The starting design was an antibody Fv that lay against a largely helical face of NifW, a bacterial nitrogenase-stabilizing protein. All structures and binding outcomes described here were computational predictions, untested by experiment.

Target sequence: MFDTELELDMEALESAEDFLEYFGIEYDSAVVQVNRLHILQRFHDYLSAGGLPAEEDLRRELYRELLQSAYEDFVKSNALTEKVFNVFKVQKNQIFVPLSSLLIQR

Starting design: VH: QVQLVQSGAEVKKPGSSVKVSCKASGGTSDPDPVSWVRQAPGQGLEYLGYIWIKFGHTNYNEKFKGRVTITADKSTSTAYMELSSLRSEDTAVYYCARYLPDDLDDDDSEFVWGQGTMVTVSS VL: DVVMTQSPLSLPVTLGQPASISCRSSQSLLMSDDYYLLNWFQQRPGQSPRRLIYKASIRDSGVPDRFSGSGSGTDFTLKISRVEAEDVGVYYCMQNALDPQTFGQGTKLEIK

Modelled complex:
């Protein structure tokens, strides 16, 4: 849909850390290590909820705010998971999602 | 379960303004974003705009050209839509609607609608 | 603005028979490969709308499986495999791919 420099830059991004750093978002490395795939999936779901501005600067800020929100959703969840998970199995499903999949329904 | 409760019906004169509220209650997740849609009597649905309550980002339908202002109070999970310079063709039911992502599992989103607010614009 | 055109605008159906509603957009709703930001809503008489389908083909939570969505590009379809009395109402398609979000005119489904 958009062929701007913003989307081209995002195509090169792979990990949650790549996206967070690209948008200048400060993050706790421990939260991200546990929640990489979930953060990216939440970001994708947020993108699906609202229309995207045609103007690149407005769209860039929207992406940043949605990704910030996606990350913050798991700050609280990570604390709960650590309390519960000391009982049990560690899940190791950290999969990088290609940029095209972030702009496509998984 | 989250419910969206809107303010009550209003009767307004042409040229005045109306401000409709939409408060989320019940359930466990904050409503964000919130969209505003209207429906004139016997007519279809028309989008007005939305707000992401968490960070105040707004988007507006250009048709209304600055007559619509959408705001929010994050502390009360309440969104507001104000329509100014009212005309008789603005008579409609005004709805808020909210996207509800699942907390940790993101495969099951919902769109919840408020009960609607009738705004009547007449002399 | 993206124009959403529904057909038919009025749809009388016999109970237990299938129904099909078409929605066409003036521009592609493809976000990248493989999905479209196209939604279907149901509005029963005197009620607020309810979302049935999102991303063209995914049923919302609690929506009966007799409802299905399909389509690609600019052409989308909502199908009801067996119409029930509770399905009476107006059905709208809506795109949220491009600003501003826009709705189709609505299709009134009636039992004949």
């Amino acid at each position: 849909m958009f062929d701007t420099e913003l989307e081209l830059d995002m195509e090169a991004l792979e990990s949650a850390e790549d996206f967070l750093e690209y948008f200048g978002i400060e993050y706790d490395s421990a939260v991200v290590q546990v929640n990489r795939l979930h953060i990216l999936q939440r970001f994708h779901d947020y993108l699906s909820a609202g229309g995207l501005p045609a103007e690149e600067d407005l769209r860039r800020e929207l992406y940043r705010e949605l990704l910030q929100s996606a990350y913050e959703d798991f700050v609280k969840s990570n604390a709960l998971t650590e309390k519960v998970f000391n009982v049990f199995k560690v899940q190791k499903n950290q999969i990088f999602v290609p940029l095209s999949s972030l702009l496509i329904q998984r | 379960q989250v419910q969206l409760v809107q303010s009550g019906a209003e009767v307004k004169k042409p040229g005045s303004s109306v401000k409709v509220s939409c408060k989320a209650s019940g359930g466990t997740s904050d409503p964000d974003p919130v969209s505003w849609v209207r429906q004139a009597p016997g007519q279809g649905l028309e989008y007005l705009g939305y707000i992401w309550i968490k960070f105040g980002h707004t988007n507006y339908n250009e048709k209304f050209k600055g007559r619509v202002t959408i705001t929010a109070d994050k502390s009360t999970s309440t969104a507001y839509m104000e329509l100014s310079s009212l005309r008789s063709e603005d008579t409609a039911v005004y709805y808020c609607a909210r996207y509800l992502p699942d907390d940790l599992d993101d495969d099951d989103s919902e769109f919840v609608w408020g009960q609607g607010t009738m705004v009547t614009v007449s002399s | 603005d993206v124009v959403m055109t529904q057909s038919p605008l009025s749809l009388p159906v016999t109970l237990g028979q299938p129904a099909s509603i078409s929605c066409r957009s003036s521009q592609s709703l493809l976000m990248s490969d493989d999905y479209y930001l196209l939604n279907w809503f149901q509005q029963r008489p005197g009620q607020s709308p309810r979302r049935l389908i999102y991303k063209a083909s995914i049923r919302d939570s609690g929506v009966p499986d007799r409802f299905s969505g399909s389509g690609s590009g600019t052409d989308f379809t909502l199908k009801i495999s067996r119409v029930e009395a509770e399905d009476v109402g107006v059905y709208y398609c809506m795109q949220n791919a491009l600003d501003p979000q826009t709705f189709g005119q609505g299709t009134k489904l009636e039992i004949k």

Heavy- and light-chain residues carry the prefixes H: and L:, target residues carry none, and numbering is sequential along each chain.

CDR-H2 set H:Trp52, H:Phe55 and H:His57 against a patch formed by Tyr46, Leu62, Glu65 and Leu66. CDR-H3 followed the helix from Gln41 to Ala49, hydrogen-bonding to Arg42, while the light chain met Met1, His44, Ser48 and Leu52.

The first design combined H:Trp52→Phe with L:Tyr35→Ser. The tryptophan had rested on Tyr46 and Leu66, and the tyrosine had lain against His44 and hydrogen-bonded to the Leu103 backbone. The pair scored below the starting design. No reliable pose emerged, so the cost of shrinking two aromatic residues could not be traced to particular contacts.

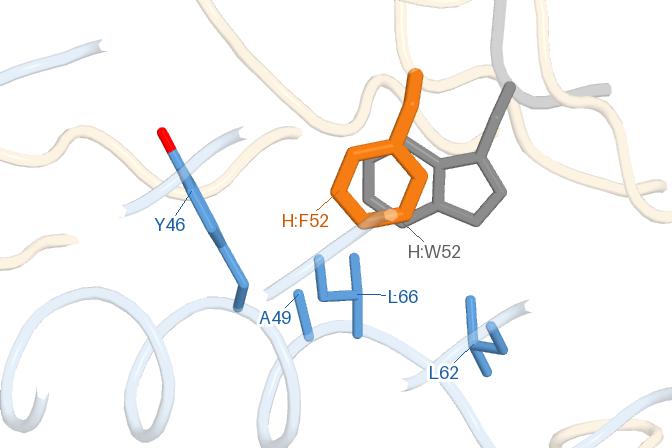
H:Trp52→Phe near Tyr46 and Leu66, with the old side chain gray, the new one orange and target residues blue. The close-ups each come from a single predicted structure, whose polar contacts are dashed; a bond that most other predictions lack is treated as absent in the text.

H:Asp105→Tyr replaced a CDR-H3 aspartate that only grazed Arg42. Computed binding went up, and this design became the running best. In a shifted pose, the tyrosine hydrogen-bonded to Asn35 and lay against His38 and Phe74, while L:Lys55 gained a salt bridge to Asp45. The large ring probably reached aromatic surface that a short carboxylate could not use.

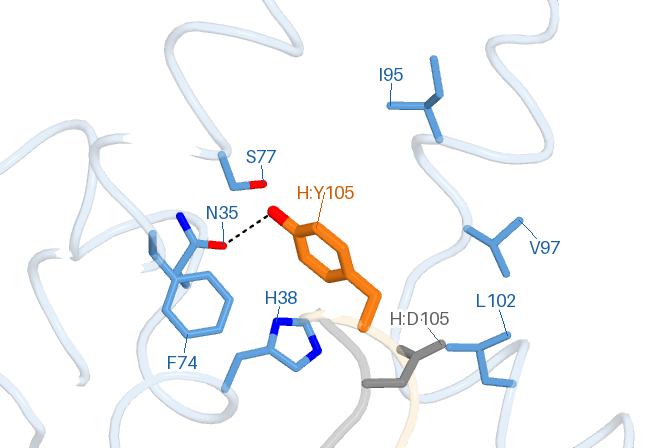
H:Asp105→Tyr with Asn35, His38 and Phe74.

On that background, L:Leu98→Glu changed a CDR-L3 residue that now had no stable contact. The substitution was predicted to be deleterious. Glutamate found no partner either, and H:Trp52 lost touch with Tyr46. Local contacts did not explain the result.

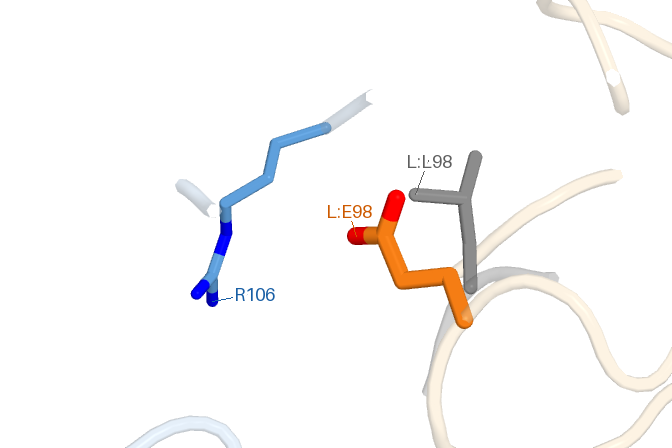
L:Leu98→Glu with Arg106, the old binder overlaid on the new pose.

H:Trp52→Phe was then made alone, where the indole touched Tyr46, Ala49, Leu62 and Leu66. It scored far below the running best. Phenylalanine kept only Tyr46 and Leu66, and the binder moved, losing the salt bridge to Asp45. A single ring was apparently too small to span this hydrophobic patch.

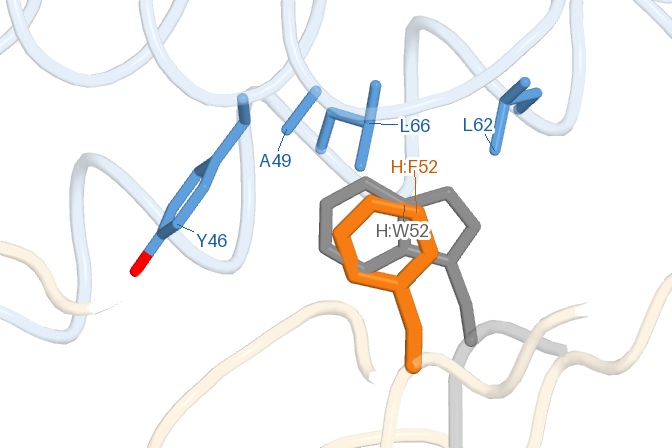
H:Trp52→Phe among Tyr46, Ala49, Leu62 and Leu66.

Nearby, H:Phe55→Ser removed a ring that lay across Glu65 and Leu66. Computed binding went down. Serine retained only Glu65, and H:Lys54 lost its hydrogen bond to Ser69 as the pose changed. The small polar side chain probably covered too little of the helix.

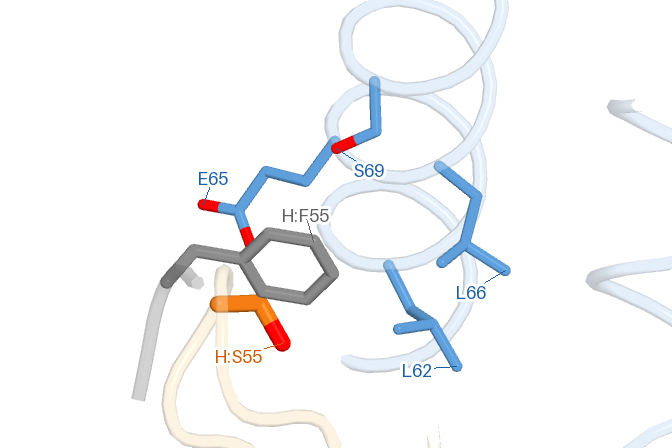
H:Phe55→Ser beside Glu65, Leu66 and Ser69.

H:Phe55→His put an imidazole in place of the same ring over Glu65 and Leu66. This was predicted to be neutral, and phenylalanine was retained. Histidine kept the Glu65 contact and hydrogen-bonded to Ser69, suggesting that a flat ring with an added polar bond could offset the loss of Leu66.

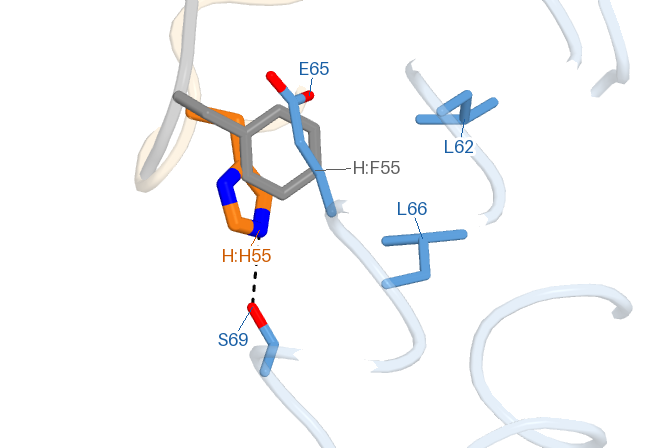
H:Phe55→His beside Glu65, Leu66 and Ser69.

In CDR-L1, L:Tyr35→Thr altered a residue that only brushed His44 in the running best. The design underperformed badly in silico. Threonine made no lasting contact, and the pose moved. So slight a contact hardly explained the loss, though the ring may have supported its loop.

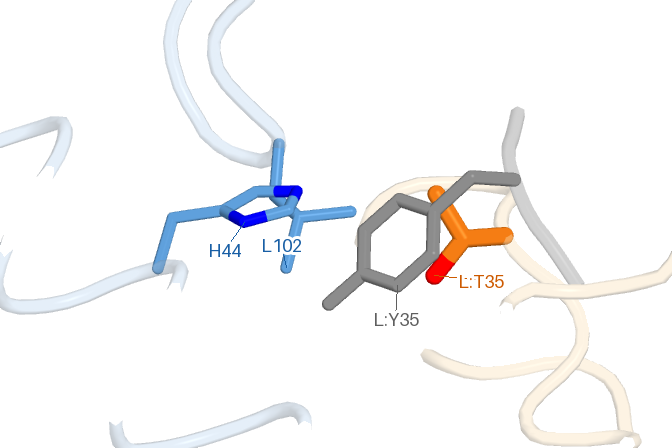
L:Tyr35→Thr with His44 and Leu102.

H:Asp103→Gln lengthened and neutralized a CDR-H3 side chain in marginal contact with Arg42. The change was expected to hurt. Glutamine merely skimmed Arg42 and Asp73, and the repositioned binder lost both the Asp45 salt bridge and the contact of H:Tyr105 with Phe74. The effect may therefore have been indirect.

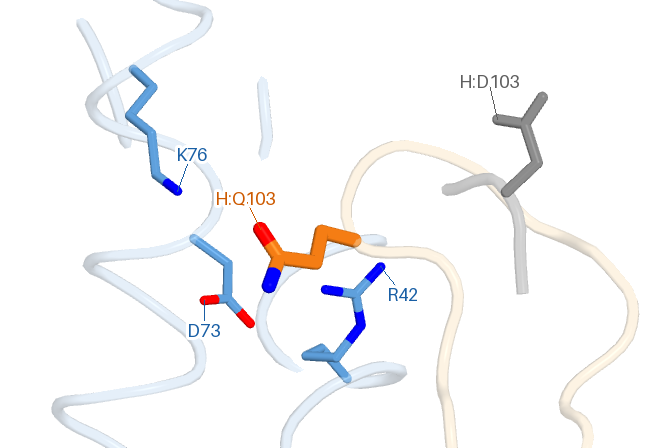
H:Asp103→Gln with Arg42, Asp73 and Lys76, the old binder overlaid on the new pose.

H:His57→Arg replaced a CDR-H2 ring that leaned on Leu62. This design scored below the running best. Arginine still touched Leu62, so the contacts offered no clear cause, although a flexible, charged side chain may have been a poor partner for leucine.

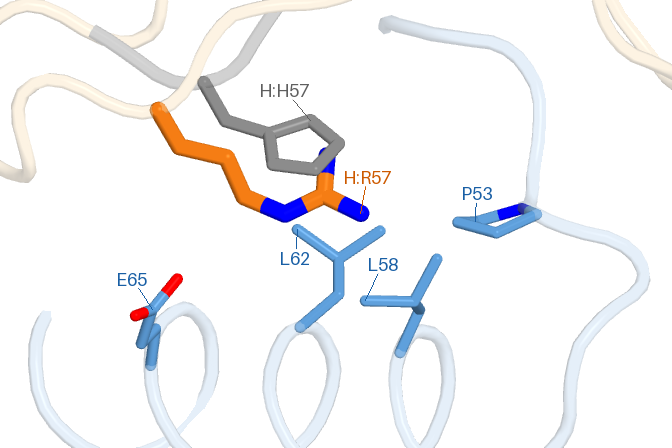
H:His57→Arg near Leu58, Leu62 and Glu65.

The next design joined H:Tyr50→Leu to H:Phe55→Asp. The tyrosine had covered Gly50 and Gly51, hydrogen-bonding to the latter's backbone, and the phenylalanine had covered Glu65 and Leu66. Computed binding went down sharply. Leucine scarcely reached the glycine loop, and aspartate lay against Leu62. Losing two rings and bringing an acid near Glu65 could both have contributed, but the substitutions were not separated.

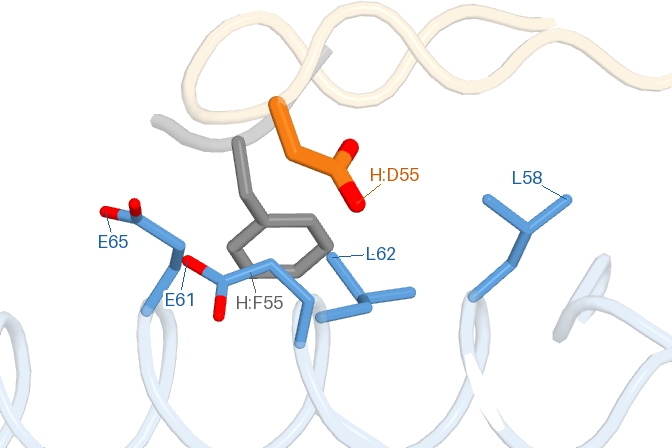
H:Phe55→Asp with Glu61, Leu62 and Glu65, the old binder overlaid on the new pose.

H:Phe55→Lys placed a positive charge where the ring met Glu65 and Leu66. It was predicted to be strongly deleterious. Lysine touched Glu65 without forming a salt bridge. In the altered pose, H:Lys54 left Ser69 and approached the like-charged Lys76, and the H:Asp102 backbone lost its bond to Arg42. A flat face seemed to matter more here than a complementary charge.

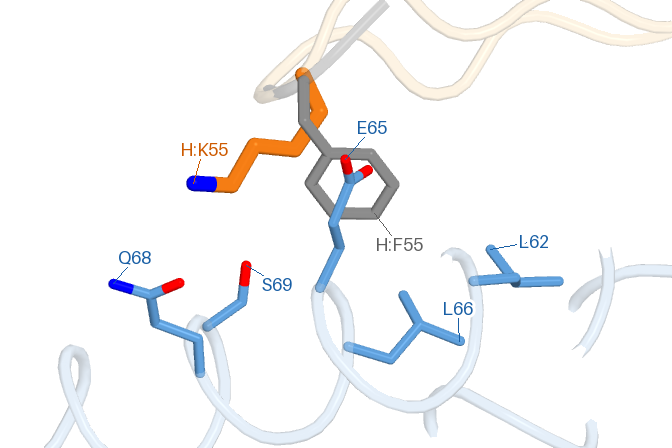
H:Phe55→Lys beside Glu65, Leu66 and Ser69.

H:Tyr99→Ile was paired with L:Asn96→Thr. The tyrosine had sat on Tyr46 and Ala49, and the asparagine had hydrogen-bonded to the Ser48 backbone. Together the substitutions underperformed in silico. Isoleucine only just reached Ala49, while threonine made a backbone-to-backbone bond with Gly51 instead. Either branched side chain may have lacked the reach of its predecessor.

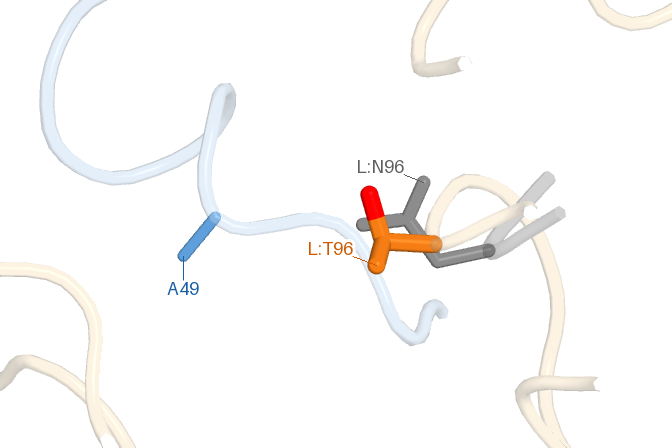
L:Asn96→Thr with Ala49, the old binder overlaid on the new pose.

L:Asp99→Gln changed a CDR-L3 residue that lightly touched Leu52. Computed binding was essentially unchanged, and the substitution was not kept. Glutamine lay along Gly51, Leu52 and Pro53 and bonded to that loop's backbone, but H:Tyr50 lost its hold on Gly51. The new contacts appeared to have been traded for old ones.

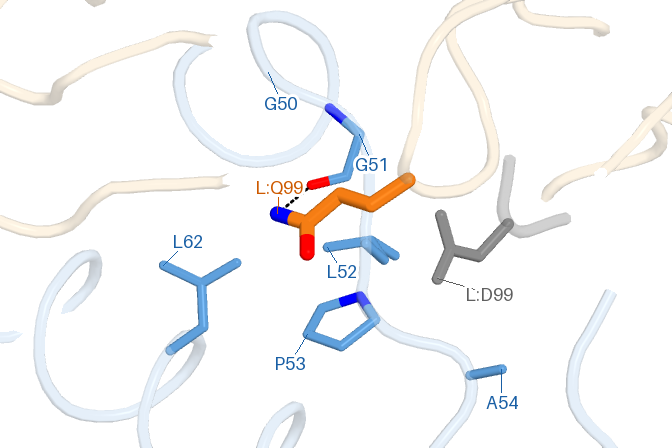
L:Asp99→Gln along Gly51, Leu52 and Pro53.

H:Leu104→Ile and L:Asn96→Tyr came together, changing a leucine set against Arg42 and Phe74 and the asparagine bonded to Ser48. The design scored far below the running best. It gave no dependable pose, so crowding by the tyrosine or a poor fit of the isoleucine remained conjecture.

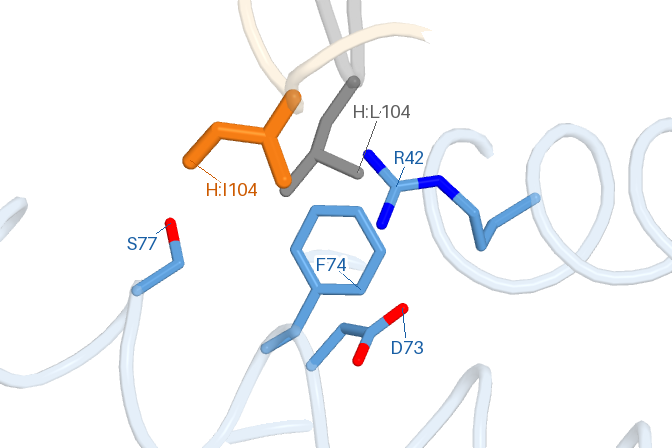
H:Leu104→Ile with Arg42, Asp73, Phe74 and Ser77.

H:Phe55→Leu, over Glu65 and Leu66, was combined with H:Asp102→Glu, at a residue whose backbone bonded to Arg42. The combination was expected to hurt. Glutamate preserved the backbone bond, whereas leucine kept only Glu65, and H:Lys54 lost Ser69. This fitted a preference for a ring at H:55, although the glutamate may have shared the cost.

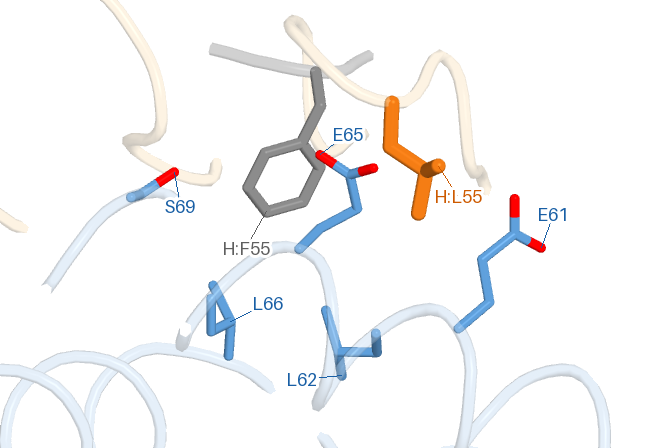
H:Phe55→Leu near Glu65, Leu66 and Ser69.

Another design carried H:Tyr99→Ser and H:Leu104→Tyr. The old tyrosine had contacted Tyr46 and Ala49, and the leucine Arg42 and Phe74. Computed binding went down steeply. Without a trustworthy pose, a gap left by serine could not be distinguished from excess bulk at H:104 as a possible cause.

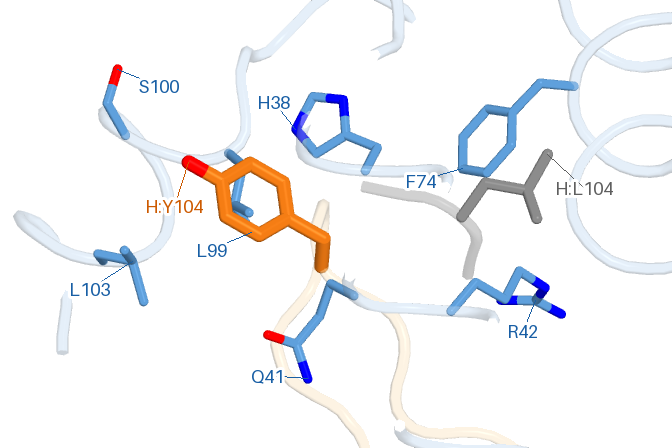
H:Leu104→Tyr with His38, Arg42 and Phe74, the variant overlaid on the earlier pose.

H:His57→Ile was made with L:Met31→Phe. The histidine had rested on Leu62, while the CDR-L1 methionine only glanced off Met1 and Leu52. This design outperformed the running best in silico by a wide margin and replaced it. Isoleucine contacted Leu58, Glu61 and Leu62, and phenylalanine settled among His44, Leu47, Leu52 and Tyr63. As the pose adjusted, H:Asn59 met Pro53 and L:Ser28 formed a backbone bond with Met1. Fuller burial of nonpolar surface was the likely reason, though neither substitution could be credited alone.

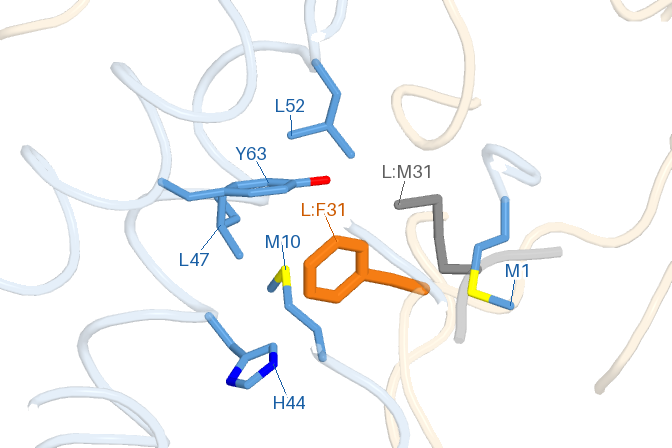
L:Met31→Phe among His44, Leu47, Leu52 and Tyr63.

The best design overall thus carried H:Asp105→Tyr, H:His57→Ile and L:Met31→Phe. It scored far above the start, and its interface was modeled with confidence.

Final design: VH: QVQLVQSGAEVKKPGSSVKVSCKASGGTSDPDPVSWVRQAPGQGLEYLGYIWIKFGITNYNEKFKGRVTITADKSTSTAYMELSSLRSEDTAVYYCARYLPDDLYDDDSEFVWGQGTMVTVSS VL: DVVMTQSPLSLPVTLGQPASISCRSSQSLLFSDDYYLLNWFQQRPGQSPRRLIYKASIRDSGVPDRFSGSGSGTDFTLKISRVEAEDVGVYYCMQNALDPQTFGQGTKLEIK

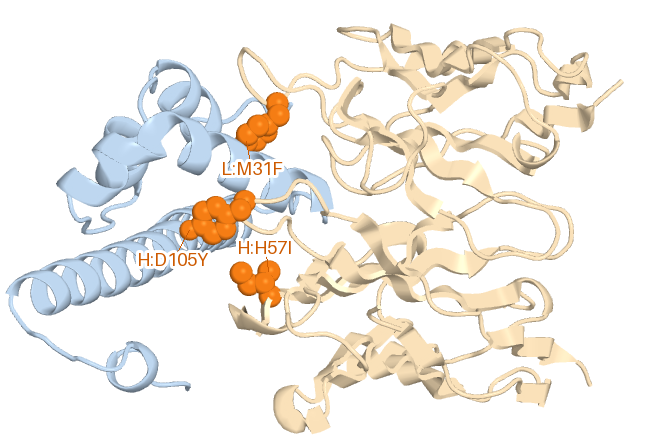
The whole final complex, with the target pale blue, the binder pale orange and side chains that differ from the start as orange spheres.

Against this face of NifW, the predictions favored broad aromatic and nonpolar contact. The patch around Tyr46, Leu62 and Leu66 was best served by tryptophan at H:52 and a flat ring, phenylalanine or histidine, at H:55. Isoleucine at H:57 and phenylalanine at L:31 were favored as a pair. Tyrosine was preferred to aspartate at H:105, although its partners depended on the pose and it ended up hydrogen-bonded to Ser77. The best model also kept L:Tyr35 against His44, the salt bridge from L:Lys55 to Asp45, and H:Tyr50, H:Tyr99, H:Leu104 and L:Asn96, these last four having been varied only in double substitutions.

The predictions disfavored shrinking H:Trp52 or L:Tyr35, replacing the ring at H:55 with a small or charged group, introducing arginine at H:57 or glutamate at L:98, and exchanging H:Asp103 for glutamine. They also cautioned against treating a lightly contacting residue as free to change, or counting a new contact as a gain when it displaced an existing one.